The target is pyruvoyl-dependent arginine decarboxylase.

Target sequence: MSWITPKKAIMLAAAAEGGTKLNAFDNALLKMGIGNVNLVKLSSVIPAHIEWLDELPKNIPIGMLLPTVYTHIESDEPGSTISAALGIGLSEGNEGGLIYEYSGYCKKEEAEEMVKKMVEEGFRVRGWKLKEIKIVSAEITVKDKPAAAVAAVVMFPY

Starting binder: SKKEAYNRVLYLIGYATAMQMLMENEFQRQMQENAGKGGEVLEEIRRRFEEQMRQFQEEMKEKIEQLMEELGVTEEEVKDYYLN

Predicted structure:
């Protein structure tokens, strides 16, 4: 059964407002197209030979379990800026990759710099050659409603 | 309906995919924690993981194939529905 082994992934990020912090988070997931699934949170390692998708599968059943590396942050403090980012390091020779996450009270450029440094250190410690870094991030400044920023890598059986 | 059948098969595929990724994450964690302990320790960790993954994949293959047969759908139909 070749499709039950994760072979494909997508990078997603969004920010949203909501009536509560939890609603803002859920609204961000809905913008990303993953608000109606069950995310199974993974740590930072991805398998070899992952193909990167530009769009989600069209018919993901409500409640399907999807393995996901993600980070998020919420705030209701007016004027606060929050960001979430993932950094994805890909090895030479398609031997796999690493995903690092950062979220905080900062602009997305700071979050992006943090995950880049994390990827570089992760590859250095392992002695792996870093071929490419991909980054996905979201930022929002809180106005009069709770807000959330989310970044995710979702993996799929196809 | 056929859509309900496709969704039931996809739920089981989703479970299998998520569990495989959790097993892979645990294997990588163990390899990292034991990186300094020498080749025999690392080879035993790898052998155990490979056997566990093989057994899981065989069990899930059988369950998914049985479910598709019971529901009268094919792998190609489920994949086409999921992607399109």
């Amino acid at each position: 059964m070749s499709w039950i082994t994760p072979k494909k992934a997508i990078m997603l990020a969004a920010a949203a407002e909501g009536g509560t912090k939890l609603n803002a988070f859920d609204n961000a997931l809905l913008k990303m197209g993953i608000g109606n699934v069950n995310l199974v949170k993974l740590s930072s390692v991805i398998p070899a030979h992952i193909e990167w998708l530009d769009e989600l599968p069209k018919n993901i059943p409500i409640g399907m379990l999807l393995p996901t590396v993600y980070t998020h942050i919420e705030s209701d403090e007016p004027g606060s800026t929050i960001s979430a980012a993932l950094g994805i390091g890909l090895s030479e020779g398609n031997e796999g990759g690493l995903i690092y996450e950062y979220s905080g009270y900062c602009k997305k450029e700071e979050a992006e710099e943090m995950v880049k440094k994390m990827v570089e250190e992760g590859f250095r410690v392992r002695g792996w050659k870093l071929k490419e870094i991909k980054i996905v991030s979201a930022e929002i400044t809180v106005k009069d409603k709770p807000a959330a920023a989310v970044a995710a890598v979702v993996m799929f059986p196809y | 309906s056929k859509k309900e059948a496709y969704n039931r098969v996809l739920y089981l595929i989703g479970y299998a995919t998520a569990m495989q990724m959790l097993m892979e994450n645990e294997f990588q964690r163990q390899m990292q924690e034991n990186a300094g302990k020498g080749g025999e320790v690392l080879e035993e960790i790898r052998r155990r993981f490979e056997e566990q993954m093989r057994q899981f994949q065989e069990e899930m293959k059988e369950k998914i194939e049985q479910l598709m047969e019971e529901l009268g759908v094919t792998e190609e139909e489920v994949k086409d529905y999921y992607l399109n």

Every structure and outcome here is a model's prediction, with nothing measured in a lab.

What happens when the starting binder takes the replacements E65V and L83A? They are predicted to be tolerated, and the start remains the best design so far. On helix 2, position 65 trades target M1 for W3, while on helix 3 alanine barely reaches target P57, suggesting that leucine's contact there is dispensable.

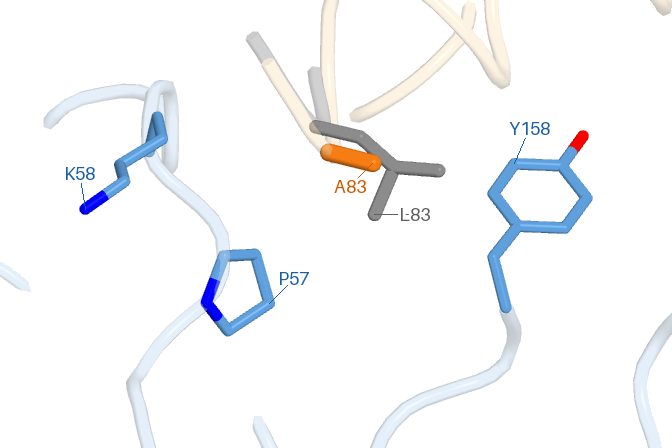
L83A beside target P57, K58 and Y158, with the old side chain gray, the new one orange and target residues blue. In every panel, a dashed line is a polar contact in that particular model; the text counts only contacts that most of the models share.

How does a design with M68Y and Y82V compare? Predicted affinity is about the same, and neither is kept. Position 68 still only grazes target W3. Valine 82 gives up the ring's packing against target P57, M64 and P157, but retains backbone hydrogen bonds to K58 and N59, which may explain the tolerance.

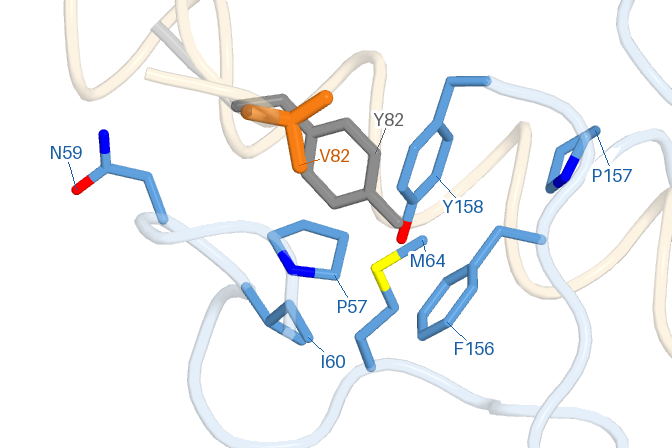
Y82V among target P57, N59, M64 and Y158.

What do E75V and Y81M do to helix 3? The design is predicted to bind worse and is dropped. Position 75 still meets target W3, and 81 still meets target N59, so their contacts do not explain the result. Elsewhere, binder Q20 loses its hydrogen bond to target T5.

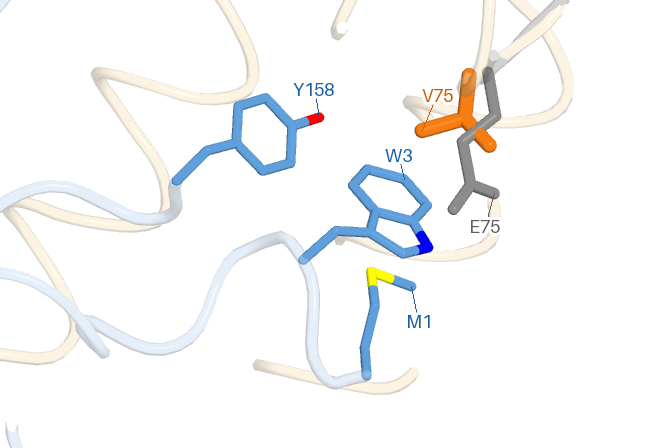
E75V near target M1, W3 and Y158.

How do Y15W and A18G fare on helix 1? They are predicted to be damaging, so the start stands. Tryptophan hardly reaches target L65, where tyrosine rested, and glycine lacks the methyl group that met target V40. Either loss of hydrophobic packing could be responsible.

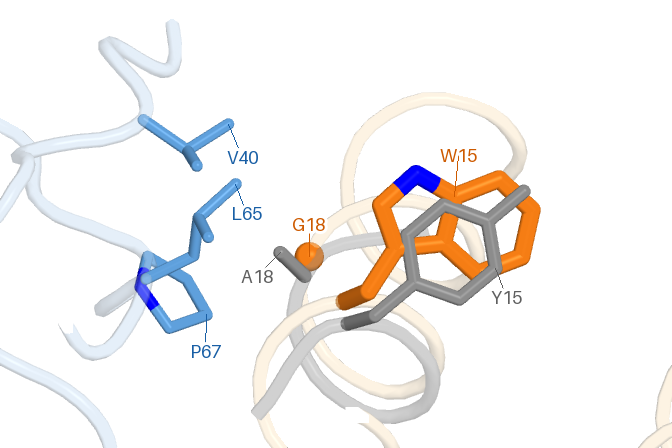
A18G and Y15W facing target V40, L65 and P67.

What follows from G14L and A16S? Predicted affinity is lower, and both are discarded. Leucine gains packing against target M64 and P157, but the more polar serine loosens contact with target I4. Binder Y11, T17 and A18 also lose contacts, perhaps because the added bulk displaces helix 1.

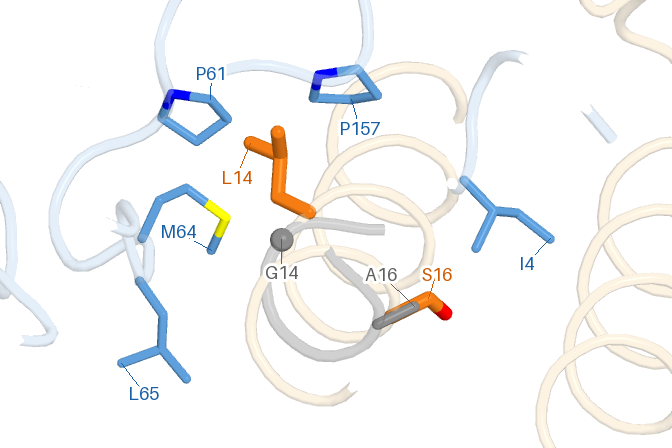
G14L and A16S with target I4, M64, L65 and P157.

What about N7D and Y11L, early in helix 1? This design is predicted to bind better and becomes the best design so far. Aspartate stays against target P61, and leucine keeps tyrosine's packing with target P61 and M64 while losing its hydrogen bond to the I62 backbone. That bond appears unnecessary, but no new contact accounts for the gain.

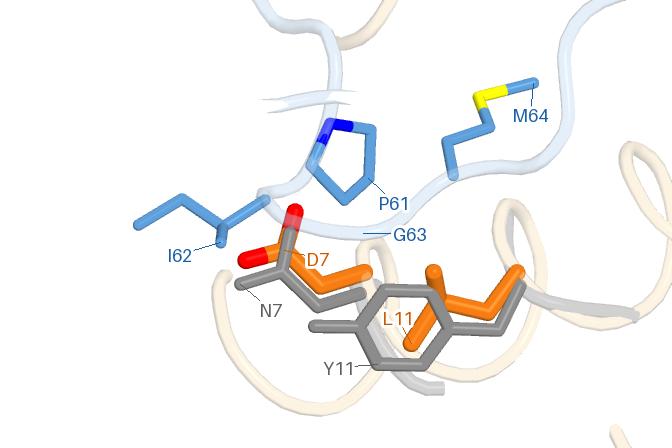
Y11L and N7D along target P61, I62 and M64.

With those in place, what do N25Q and Y82F bring? They bring a predicted gain, and both are carried forward. The longer glutamine reaches target L42 while preserving hydrogen bonds to S43. Phenylalanine keeps tyrosine's contacts and adds target I60 and F156, so shedding the hydroxyl may suit this nonpolar pocket. Neither replacement can be credited alone.

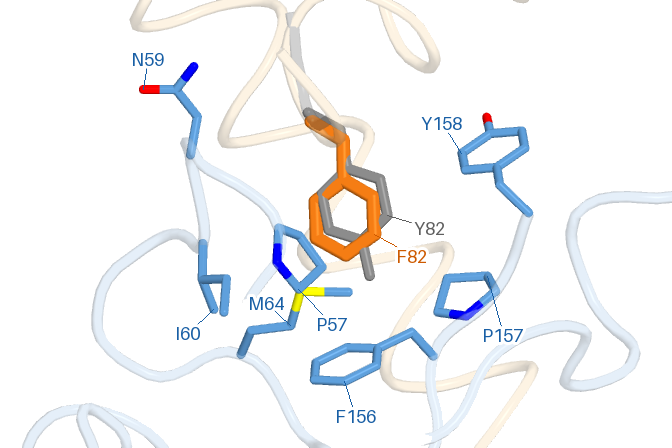
Y82F among target P57, I60, M64, F156 and Y158.

Do E75Q and V78A change anything? Predicted binding holds level, and they are not retained. Glutamine stays against target W3 and adds packing and a hydrogen bond with Y158, to no evident benefit. Position 78 only skims target Y158 with either side chain.

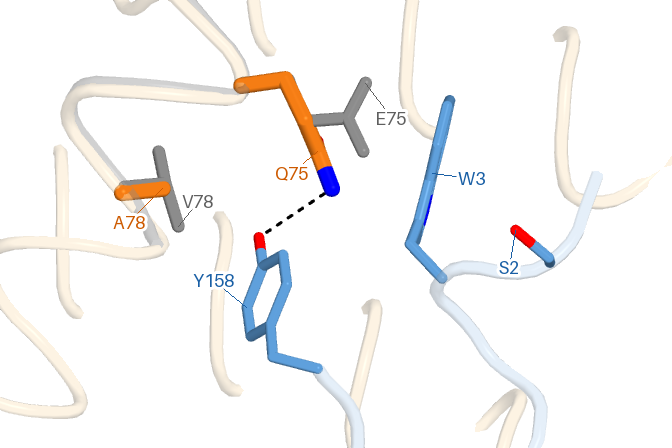
E75Q and V78A near target W3 and Y158.

What is the effect of Q20G with K79R? The pair is predicted to be advantageous and joins the best design so far. Arginine lies against target Y158 as lysine did. Glycine surrenders glutamine's packing with target I4 and hydrogen bond to T5, but binder M53 and F56 now meet I4, and binder T17 bonds to the backbone of target W3 instead of I4. Removing the side chain may let the target's N-terminal segment settle against helix 2.

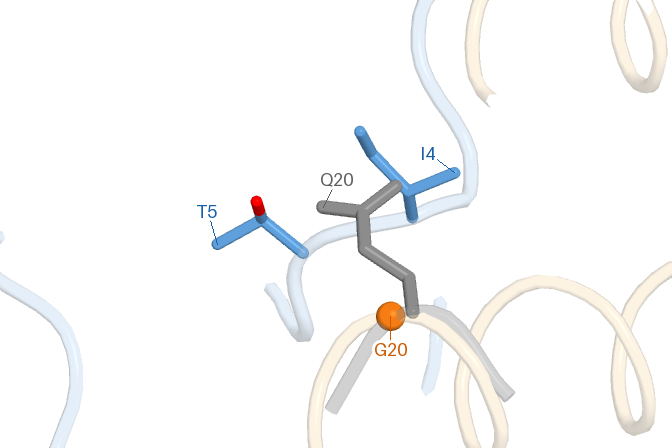
Q20G beside target I4 and T5.

How does this new design respond to I13V and Q28H? It is about as likely to bind, by the model, and neither is adopted. The smaller valine covers the same target residues as isoleucine, W3, P157 and Y158, while position 28 makes no lasting contact before or after.

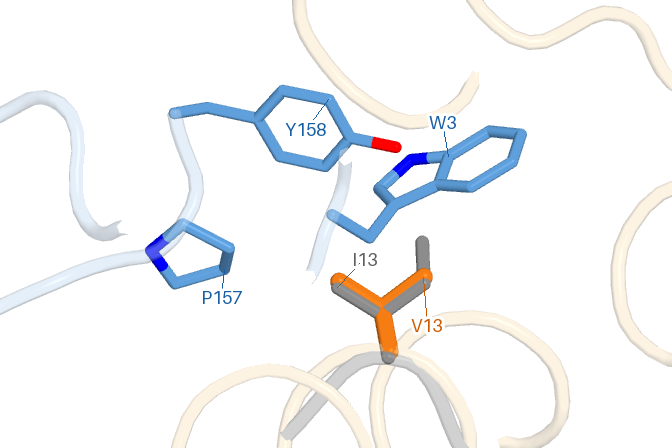
I13V against target W3, P157 and Y158.

What comes of T17V and E65D? They are predicted to be tolerated, leaving the best design so far unchanged. Valine, lacking threonine's hydroxyl, loses the hydrogen bonding to target W3 and packing with P67, but keeps P6 and adds I4, which may compensate. Position 65 had only a glancing contact with target W3 to lose.

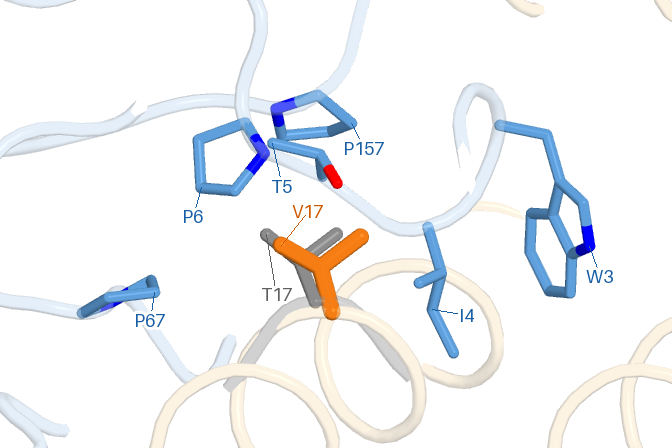
T17V among target W3, I4, P6 and P67.

Where do A16L and T17Y lead? They lead to a predicted loss and are set aside. Tyrosine exchanges hydrogen bonds to target W3 for bonds to the M155 and F156 backbone, and packs more widely. Leucine, however, loses alanine's contact with target W3, as does binder M68. The larger pair may crowd the target's N-terminal segment despite the added contacts.

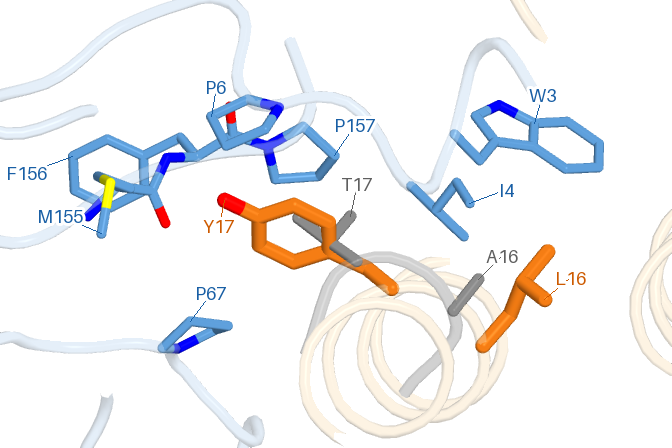
T17Y and A16L with target W3, I4, M155 and F156.

What if the design takes Q25F and F82G? It is predicted to bind far worse and is rejected. Phenylalanine 25 touches target S43 but forfeits the hydrogen bonds there and the L42 contact. Glycine 82 vacates the pocket formed by target P57, I60, M64, F156 and Y158, and loses the backbone bonds to K58 and N59 that valine preserved. Both ends of the interface are probably weakened together.

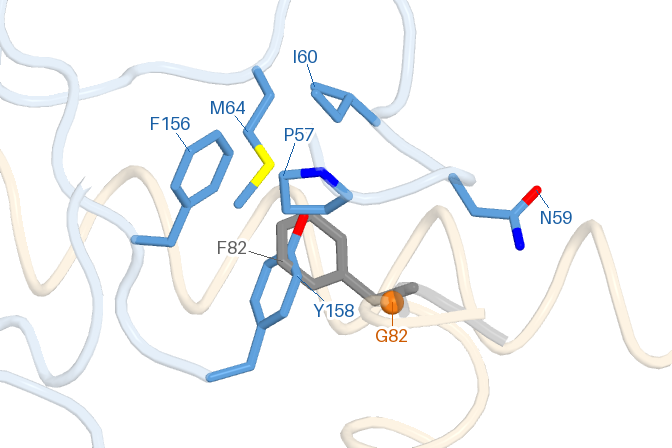
F82G among target P57, N59, I60, M64 and F156.

How do Y15I and Q25M turn out? Predicted affinity barely moves, and neither is carried forward. Isoleucine largely loses tyrosine's contact with target L65. Methionine keeps the packing against target L42 without hydrogen bonding to S43, which suggests those bonds are not essential.

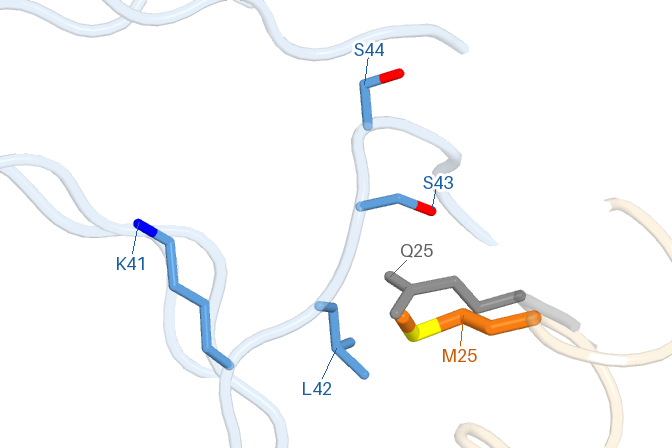
Q25M beside target L42 and S43.

What results from Q25W and F82Y? The design is less likely to bind, by the model, and is not kept. Tryptophan loses target L42 and the bonds to S43, while tyrosine retains the pocket contacts except target F156. Position 25 loses more, but tyrosine also reverses part of an earlier predicted gain, so either could contribute.

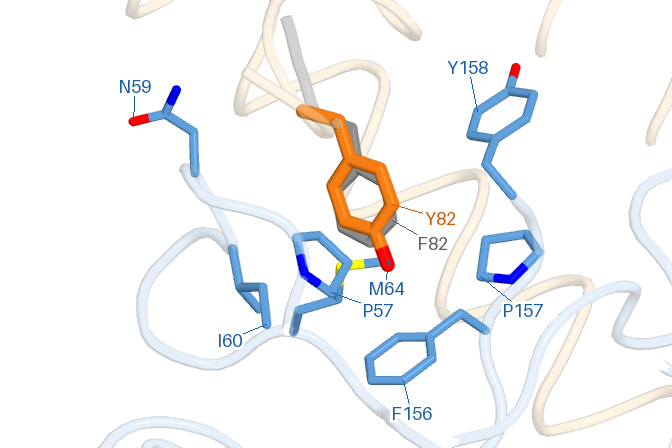
F82Y among target P57, I60, M64, F156 and Y158.

The best design overall carries N7D, Y11L, Q20G, N25Q, K79R and Y82F. It is predicted to bind far better than the start, with a confidently modelled interface.

Its sequence: SKKEAYDRVLLLIGYATAMGMLMEQEFQRQMQENAGKGGEVLEEIRRRFEEQMRQFQEEMKEKIEQLMEELGVTEEEVRDYFLN

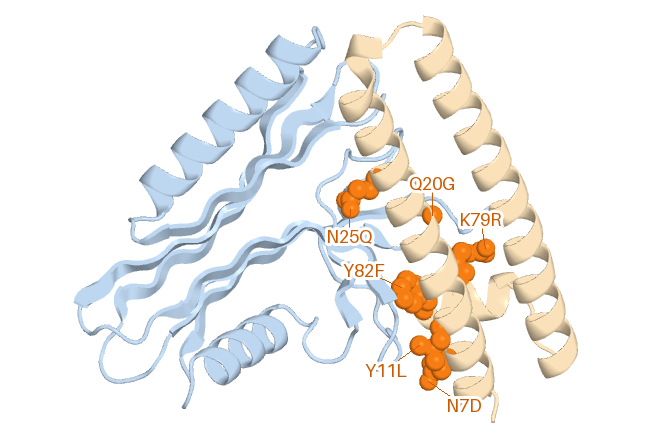
The whole final complex, with the target pale blue, the binder pale orange and side chains that differ from the start as orange spheres.

The predictions favor a largely hydrophobic helix 1 face, with binder L10 and L11 at target P61, binder A18 and L22 at target V40, and binder M21 among target P6, L42, P47 and P67. They favor small side chains at binder 16, 17 and 20, with helix 2 holding target W3 and I4. Binder 25 does best with a flexible side chain, glutamine or methionine, that reaches target L42. At binder 82, the preferred design has phenylalanine in the nonpolar pocket and backbone bonds to target K58 and N59.

Although replacements were only tested in pairs, the predictions argue against added bulk at binder 14 to 17, aromatic rings at 25, glycine at 18 or 82, and E75V combined with Y81M.